Student: The target is D-glycero-beta-D-manno-heptose 1-phosphate adenylyltransferase from the DPANN group.

Target sequence: MGSIQTKESMKSILKILRKEAPIIKVVTTNGAFDILHSGHVFSLKKAKSYGDILIVCLNSDSSIKKYKSLNRPIIPQKDRAELLVALEIVDYVVIFNETDPREILKIIKPNFHVKSKSGFKGIEKDVVEKNGGKIVLIDDTKEGYSTTKIIEKIKLTN

Starting minibinder: SILEAAEDILEQYEDNPEALFIAVEALMKYIKFKFEEGKEDDYSSEDMEEYVEKYLEENSEDYKSLSLHDAKKIIRTFIKVMRRSKR

Here is the predicted structure of the unmutated complex.
């Protein structure tokens, strides 16, 4: 159902859609989505509910390695993107190499940019709001699911 | 339905990704016109095909491309938005 796009192809798709349907609501969220779990799916469903198109801005492997241990990500970017587009609610995935999503957000200009309260540092706010969009903060998912906790549990059982 | 007719037309261009990009633009313009007139059920597959072919002749210089999958996804999204906004 969804597809993986480059920054350039995503810009082209949005241009033609917005030309003929300017009322379209575009939603973004961003993250590593390493070891996809039901907590991720819960957050993505909430994000999709704000609009017509959900675009996930996905950190590349190199983007993640700049701020995580050398052992992250566990799952390479191609596979992380393929898992995301397999979800019915994810319309597009765009991979970015920068340490934060501000450049891709300048291109997309979403109506809504959705982040968890615990993960939001405010970096994206000016870019999104300057283009007329809104930041939406959602509560974190149910306890018991995080990539770090999954990894720790695997280590303890082996 | 007008969605099914549009998808059948896009399938005719499956092996030509540049034509698919232009055909999607043409189909959106045709479909938008039908919705604005309240005539989305009053269409002809032959008229749609002719419109697309004429549009392709007039706009053949664009190098952008789409896969058939992406073309169908764009048309489905567009029709959903048109139905939501049409009232």
């Amino acid at each position: 159902m969804g597809s993986i796009q480059t920054k350039e192809s995503m810009k082209s798709i949005l241009k033609i859609l917005r030309k003929e349907a300017p009322i379209i609501k575009v939603v973004t969220t961003n993250g590593a989505f390493d070891i996809l779990h039901s907590g991720h799916v819960f957050s993505l469903k909430k994000a999709k509910s704000y609009g017509d198109i959900l675009i996930v801005c996905l950190n590349s492997d190199s983007s993640i390695k700049k701020y995580k241990s050398l052992n992250r990500p566990i799952i390479p970017q191609k596979d992380r993107a393929e898992l995301l587009v397999a979800l019915e609610i994810v319309d597009y995935v765009v991979i970015f190499n920068e340490t934060d999503p501000r450049e891709i957000l300048k291109i997309i200009k979403p109506n809504f940019h959705v982040k968890s309260k615990s993960g939001f540092k405010g970096i994206e706010k000016d870019v999104v709001e300057k283009n007329g969009g809104k930041i939406v903060l959602i509560d974190d998912t149910k306890e018991g699911y995080s990539t770090t906790k999954i990894i720790e549990k695997i280590k303890l059982t082996n | 339905s007008i969605l099914e007719a549009a998808e059948d037309i896009l399938e005719q261009y499956e092996d030509n990704p540049e034509a698919l990009f232009i055909a999607v633009e043409a189909l959106m313009k045709y479909i938008k016109f039908k919705f604005e007139e309240g005539k989305e059920d009053d269409y002809s597959s032959e008229d749609m095909e002719e419109y697309v072919e004429k549009y392709l002749e007039e706009n053949s210089e664009d190098y952008k491309s789409l896969s058939l999958h992406d073309a169908k996804k764009i048309i489905r999204t567009f029709i959903k938005v048109m139905r939501r906004s049409k009232r």

Tutor: All structures and outcomes here are computed, not measured by experiment.

Student: Binder H69, in helix 4, rests against target M1 and hydrogen-bonds to the backbone of M1 and G2. Could H69S cost the binder some grip?

Tutor: Yes, the predicted grip loosens greatly. Serine makes no lasting contact, probably being too short to reach the target's N-terminus.

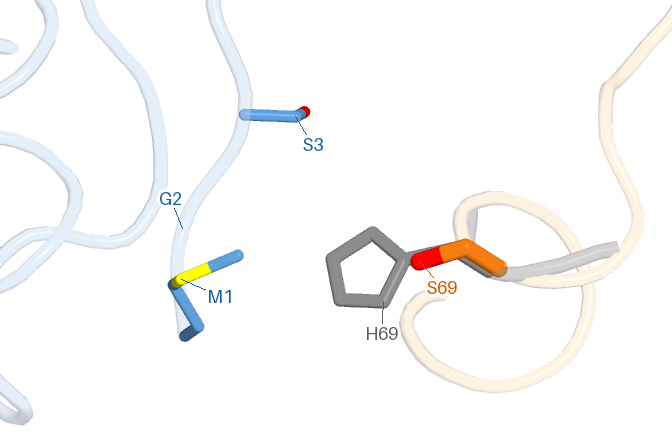
H69S near target M1, G2 and S3, with the old side chain gray, the new one orange and target residues blue. Here and below, any dashes link polar atoms that lie close in one sampled model; some don't hold up in repeat predictions, and the text doesn't count them.

Student: Claim: H69N, at the same site, binds better than the parent, our best design so far. Agree or disagree?

Tutor: Disagree; predicted binding is far worse. Asparagine also fails to engage, and binder K64 leaves target S12. Polarity alone apparently cannot replace histidine's ring.

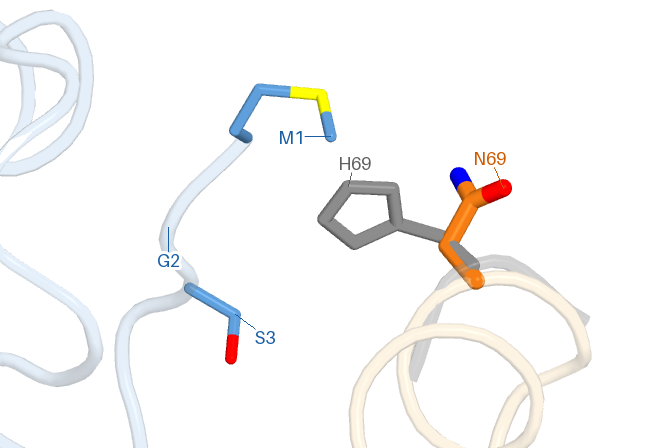
H69N near target M1, G2 and S3.

Student: Binder M28, in helix 2, lies against target I16 and E20. What does M28F do to the complex?

Tutor: It weakens it greatly in the prediction. A rigid ring may not fit where flexible methionine does, but the modelled arrangement is too uncertain to tell.

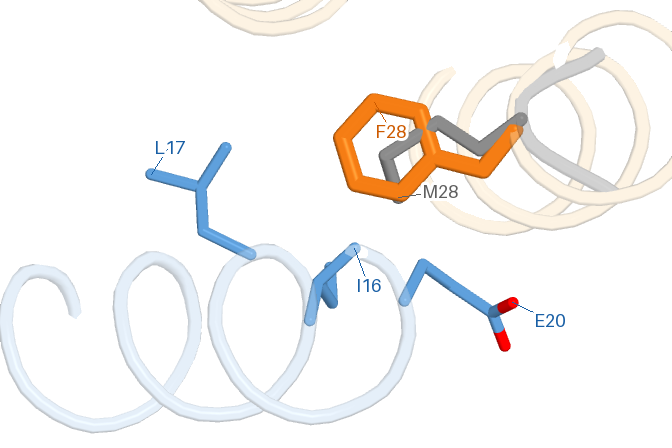
M28F near target I16, L17 and E20.

Student: Binder F78, in helix 4, covers target E20 and A21. Does F78L give better affinity?

Tutor: No, predicted affinity is poorer. Leucine only grazes them, and binder T77 shifts from target I53 to L17. The smaller side chain probably underfills the space.

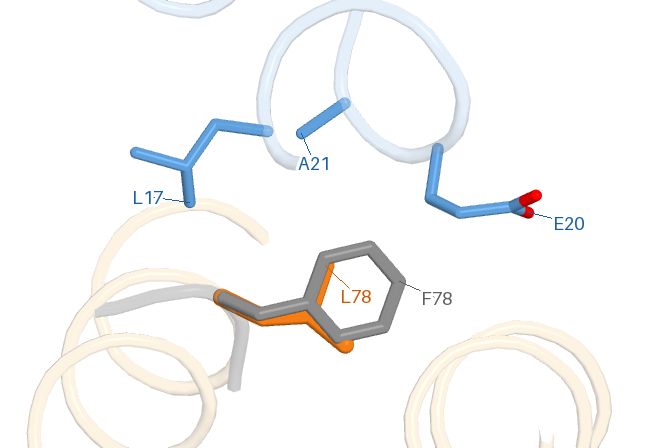
F78L near target L17, E20 and A21.

Student: Binder K73, in helix 4, salt-bridges target D91, hydrogen-bonds to M1's backbone and touches M1 and Y92. Tell me if K73I compromises binding.

Tutor: Yes, severely, by prediction. Isoleucine keeps only Y92, and binder K32's salt bridge to target E20 also goes. Losing the positive charge beside D91 likely matters.

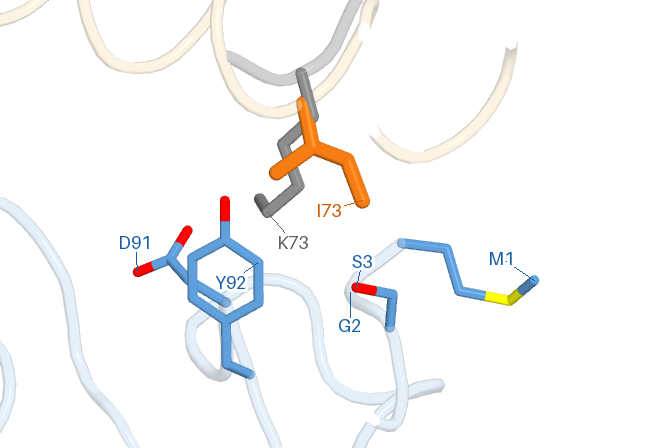
K73I near target M1, G2, S3, D91 and Y92.

Student: In the parent, K32 makes that bridge to target E20 from helix 2. Does K32Y make the binder stick better?

Tutor: No, predicted binding is much worse. Tyrosine scarcely meets E20 and has no charge to pair with it. Binder H69 also loses target M1.

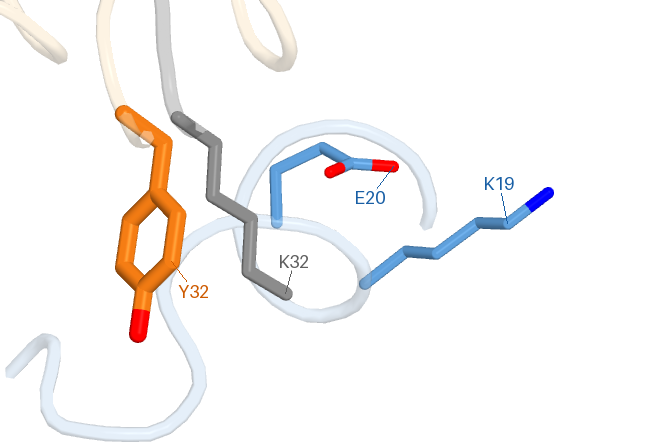
K32Y near target K19 and E20.

Student: Back to K73, beside target M1, D91 and Y92. Could K73N loosen the grip?

Tutor: Yes, the modelled grip loosens sharply. Asparagine keeps the hydrogen bond to M1 but loses D91 and Y92, suggesting that lysine's reach and charge both count.

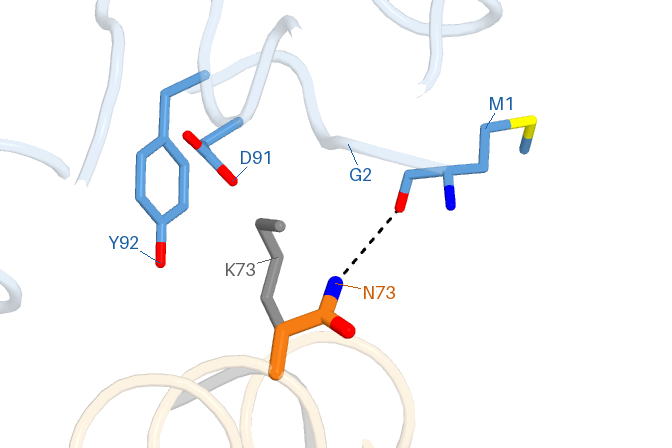
K73N near target M1, G2, D91 and Y92.

Student: Binder A23, in helix 2, has no persistent target contact. Claim: A23V binds better than the parent. Agree or disagree?

Tutor: Agree, it is predicted to bind better and becomes the parent. Valine makes no lasting contact either, but binder F21 gains target S12, binder E25 salt-bridges target K19, and binder K29 leans on target E20. Its extra bulk may reposition the helix, though the contacts don't establish that.

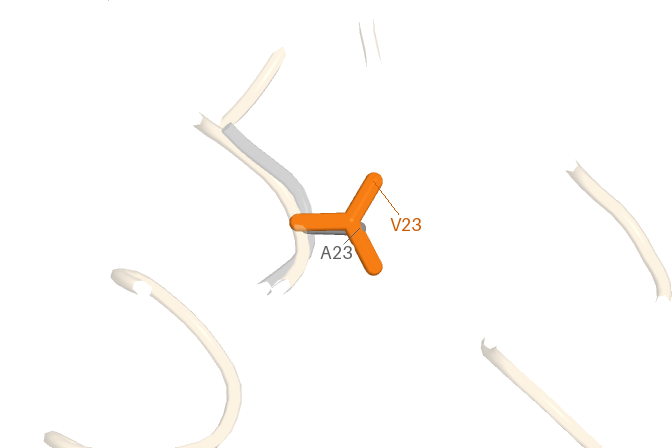
A23V, with no target residue close enough to draw.

Student: Binder R84, late in helix 4, salt-bridges target D52. What does R84Q do to the complex?

Tutor: It weakens the predicted complex. Glutamine hardly reaches D52, and losing the charge pair is the likely cause.

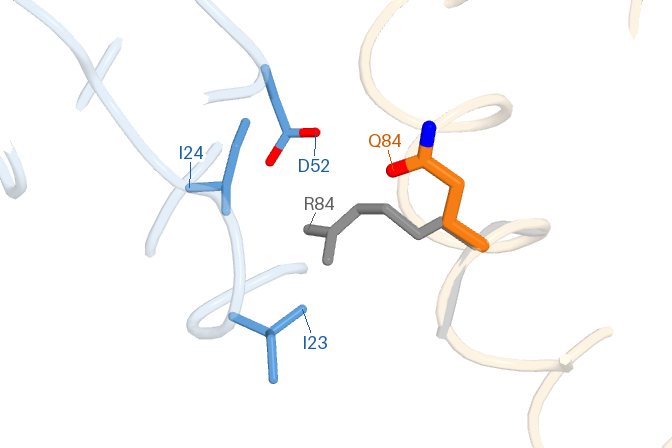
R84Q near target I23, I24 and D52.

Student: In this parent, K32 salt-bridges target E20, lies against it and hydrogen-bonds to its backbone. Does K32Y give better affinity here?

Tutor: No, computed affinity is far poorer. Tyrosine again just brushes E20. A new contact between binder M28 and target L17 seemingly cannot compensate.

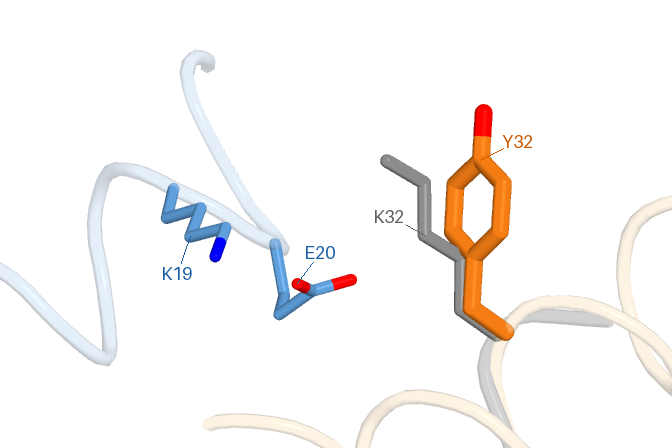
K32Y in the A23V parent, near target K19 and E20.

Student: Binder F78 now touches target L17 as well as E20 and A21. Tell me if F78L compromises binding.

Tutor: Yes, predicted binding suffers heavily this time. Leucine loses close contact with all of them, binder T77 again leaves target I53, and binder K80 approaches the like-charged target K48. The ring probably helps seat helix 4.

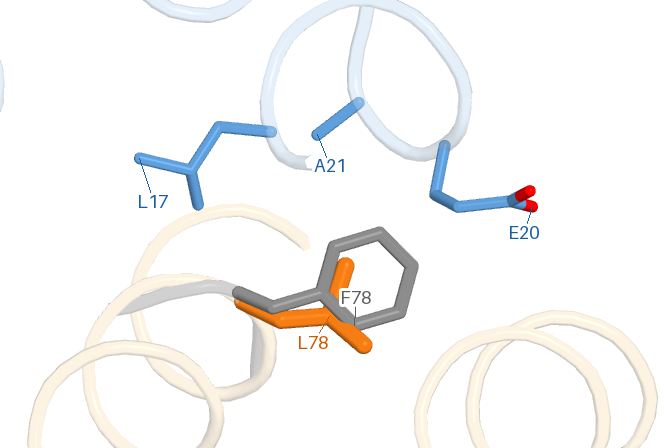
F78L in the A23V parent, near target L17, E20 and A21.

Student: K73 now touches target G2, D91 and Y92, keeping its salt bridge. Does K73V make the binder stick better?

Tutor: No, predicted binding is far worse. Valine retains only Y92, and binder H69 loses its hydrogen bond to target M1. Every replacement here forfeits D91, which points to that charge pair.

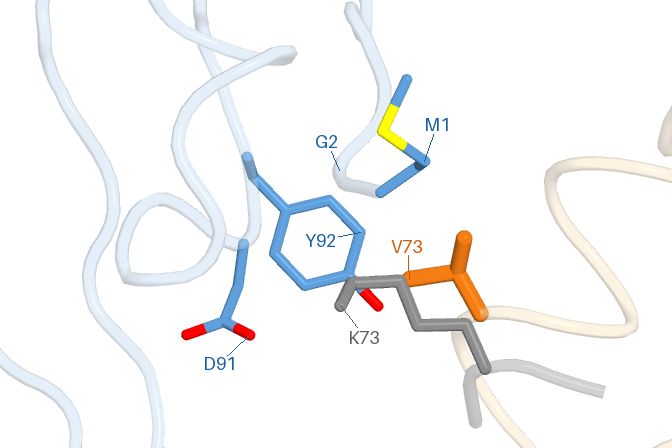
K73V near target M1, G2, D91 and Y92.

Student: Binder F21, in helix 2, sits against target S12 and I16. Could F21T cost some grip?

Tutor: No, the predicted grip stays about the same, and the parent is kept. Threonine only skims I16, and binder E25's bridge to target K19 disappears. The contacts don't explain this tolerance.

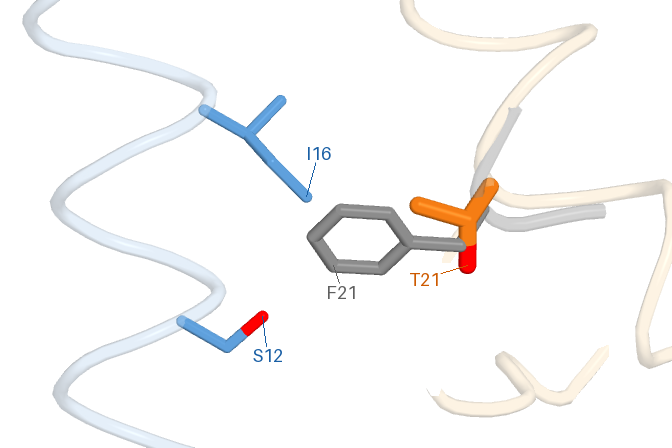
F21T near target S12 and I16.

Student: Binder M28 still touches target I16 and E20. Claim: M28A binds better than the parent. Agree or disagree?

Tutor: Disagree; it is predicted to bind worse. Alanine keeps E20 but loses I16, which binder V24 now touches. With phenylalanine also unfavorable, the site seems to suit a long, flexible side chain.

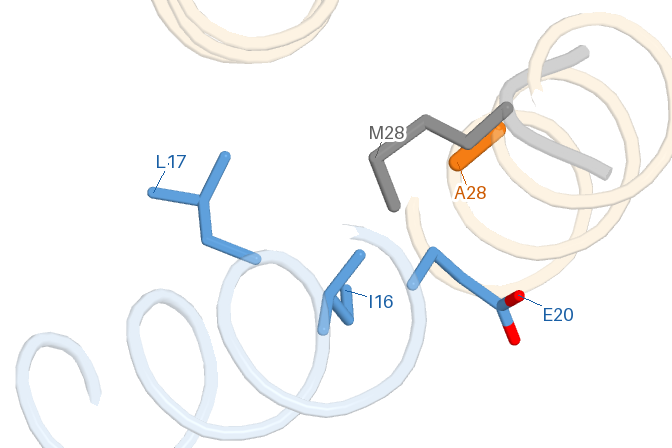
M28A near target I16, L17 and E20.

Student: Returning to F21, against target S12 and I16, what does F21L do to the complex?

Tutor: It weakens it in the model. Leucine holds I16 but loses S12. Threonine makes even less contact without penalty, so lost packing is not a sufficient explanation.

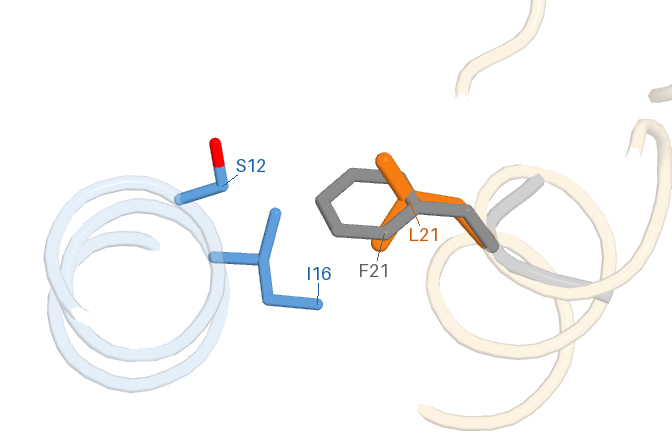
F21L near target S12 and I16.

Student: Binder I74, in helix 4, nestles against target I13 and L17. Does I74M give better affinity?

Tutor: Yes, predicted affinity improves, and this candidate becomes the parent. Methionine touches I13 and I16, while binder F21 gains target I13 and binder M28 takes up target L17. The longer, unbranched chain probably lets these hydrophobic surfaces fit more closely.

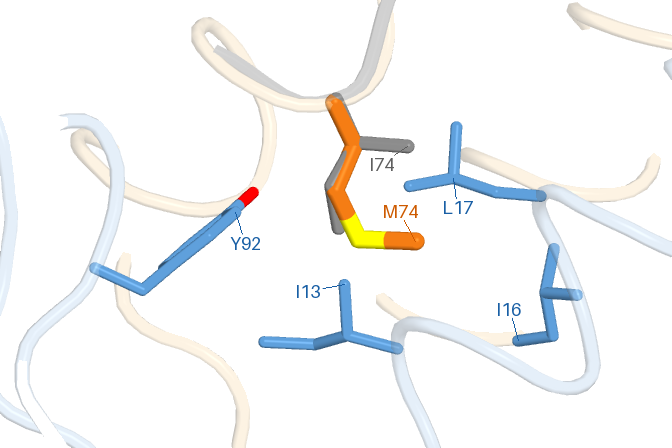
I74M near target I13, I16, L17 and Y92.

Student: F21 now spans target S12, I13 and I16. Tell me if F21E compromises binding.

Tutor: Yes, predicted binding drops. Glutamate hydrogen-bonds to S12 and keeps I16 but loses I13, and binder K32's bridge to target E20 breaks. A charge may sit poorly beside these isoleucines.

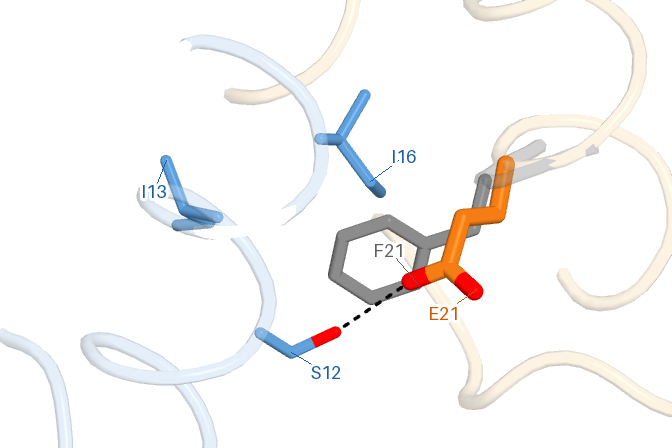
F21E near target S12, I13 and I16.

Student: Which design is best overall?

Tutor: A23V+I74M, predicted to bind far better than the start, with a confidently modelled interface.

Final sequence: SILEAAEDILEQYEDNPEALFIVVEALMKYIKFKFEEGKEDDYSSEDMEEYVEKYLEENSEDYKSLSLHDAKKMIRTFIKVMRRSKR

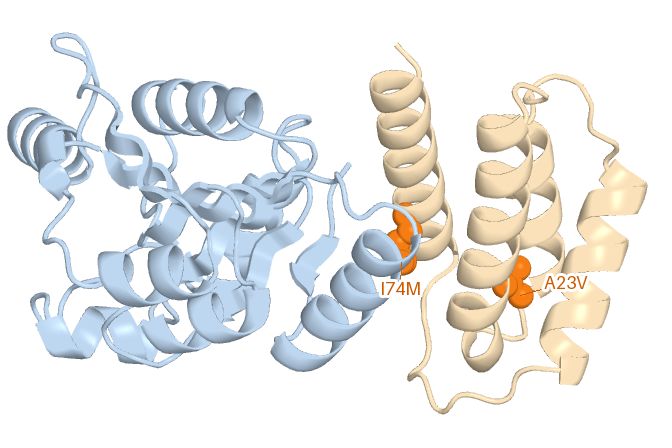
The final complex, with the target pale blue, the binder pale orange and side chains that differ from the start as orange spheres.

Student: What does this target want from a binder?

Tutor: The predictions favor hydrophobic cover from helices 2 and 4 over target I13, I16, L17 and A21: flexible methionines at binder positions 28 and 74, and phenylalanine at 78. Around that, they favor long, positive side chains, with binder K32, K73 and R84 meeting target E20, D91 and D52 respectively. Binder H69 holds the target's N-terminus, and valine at binder 23 seems to help indirectly.

They disfavor neutralizing those charges, replacing H69 with a small polar residue, shrinking F78, or putting alanine or phenylalanine at 28. Binder position 21 is less clear: threonine is tolerated, but leucine and glutamate are best avoided.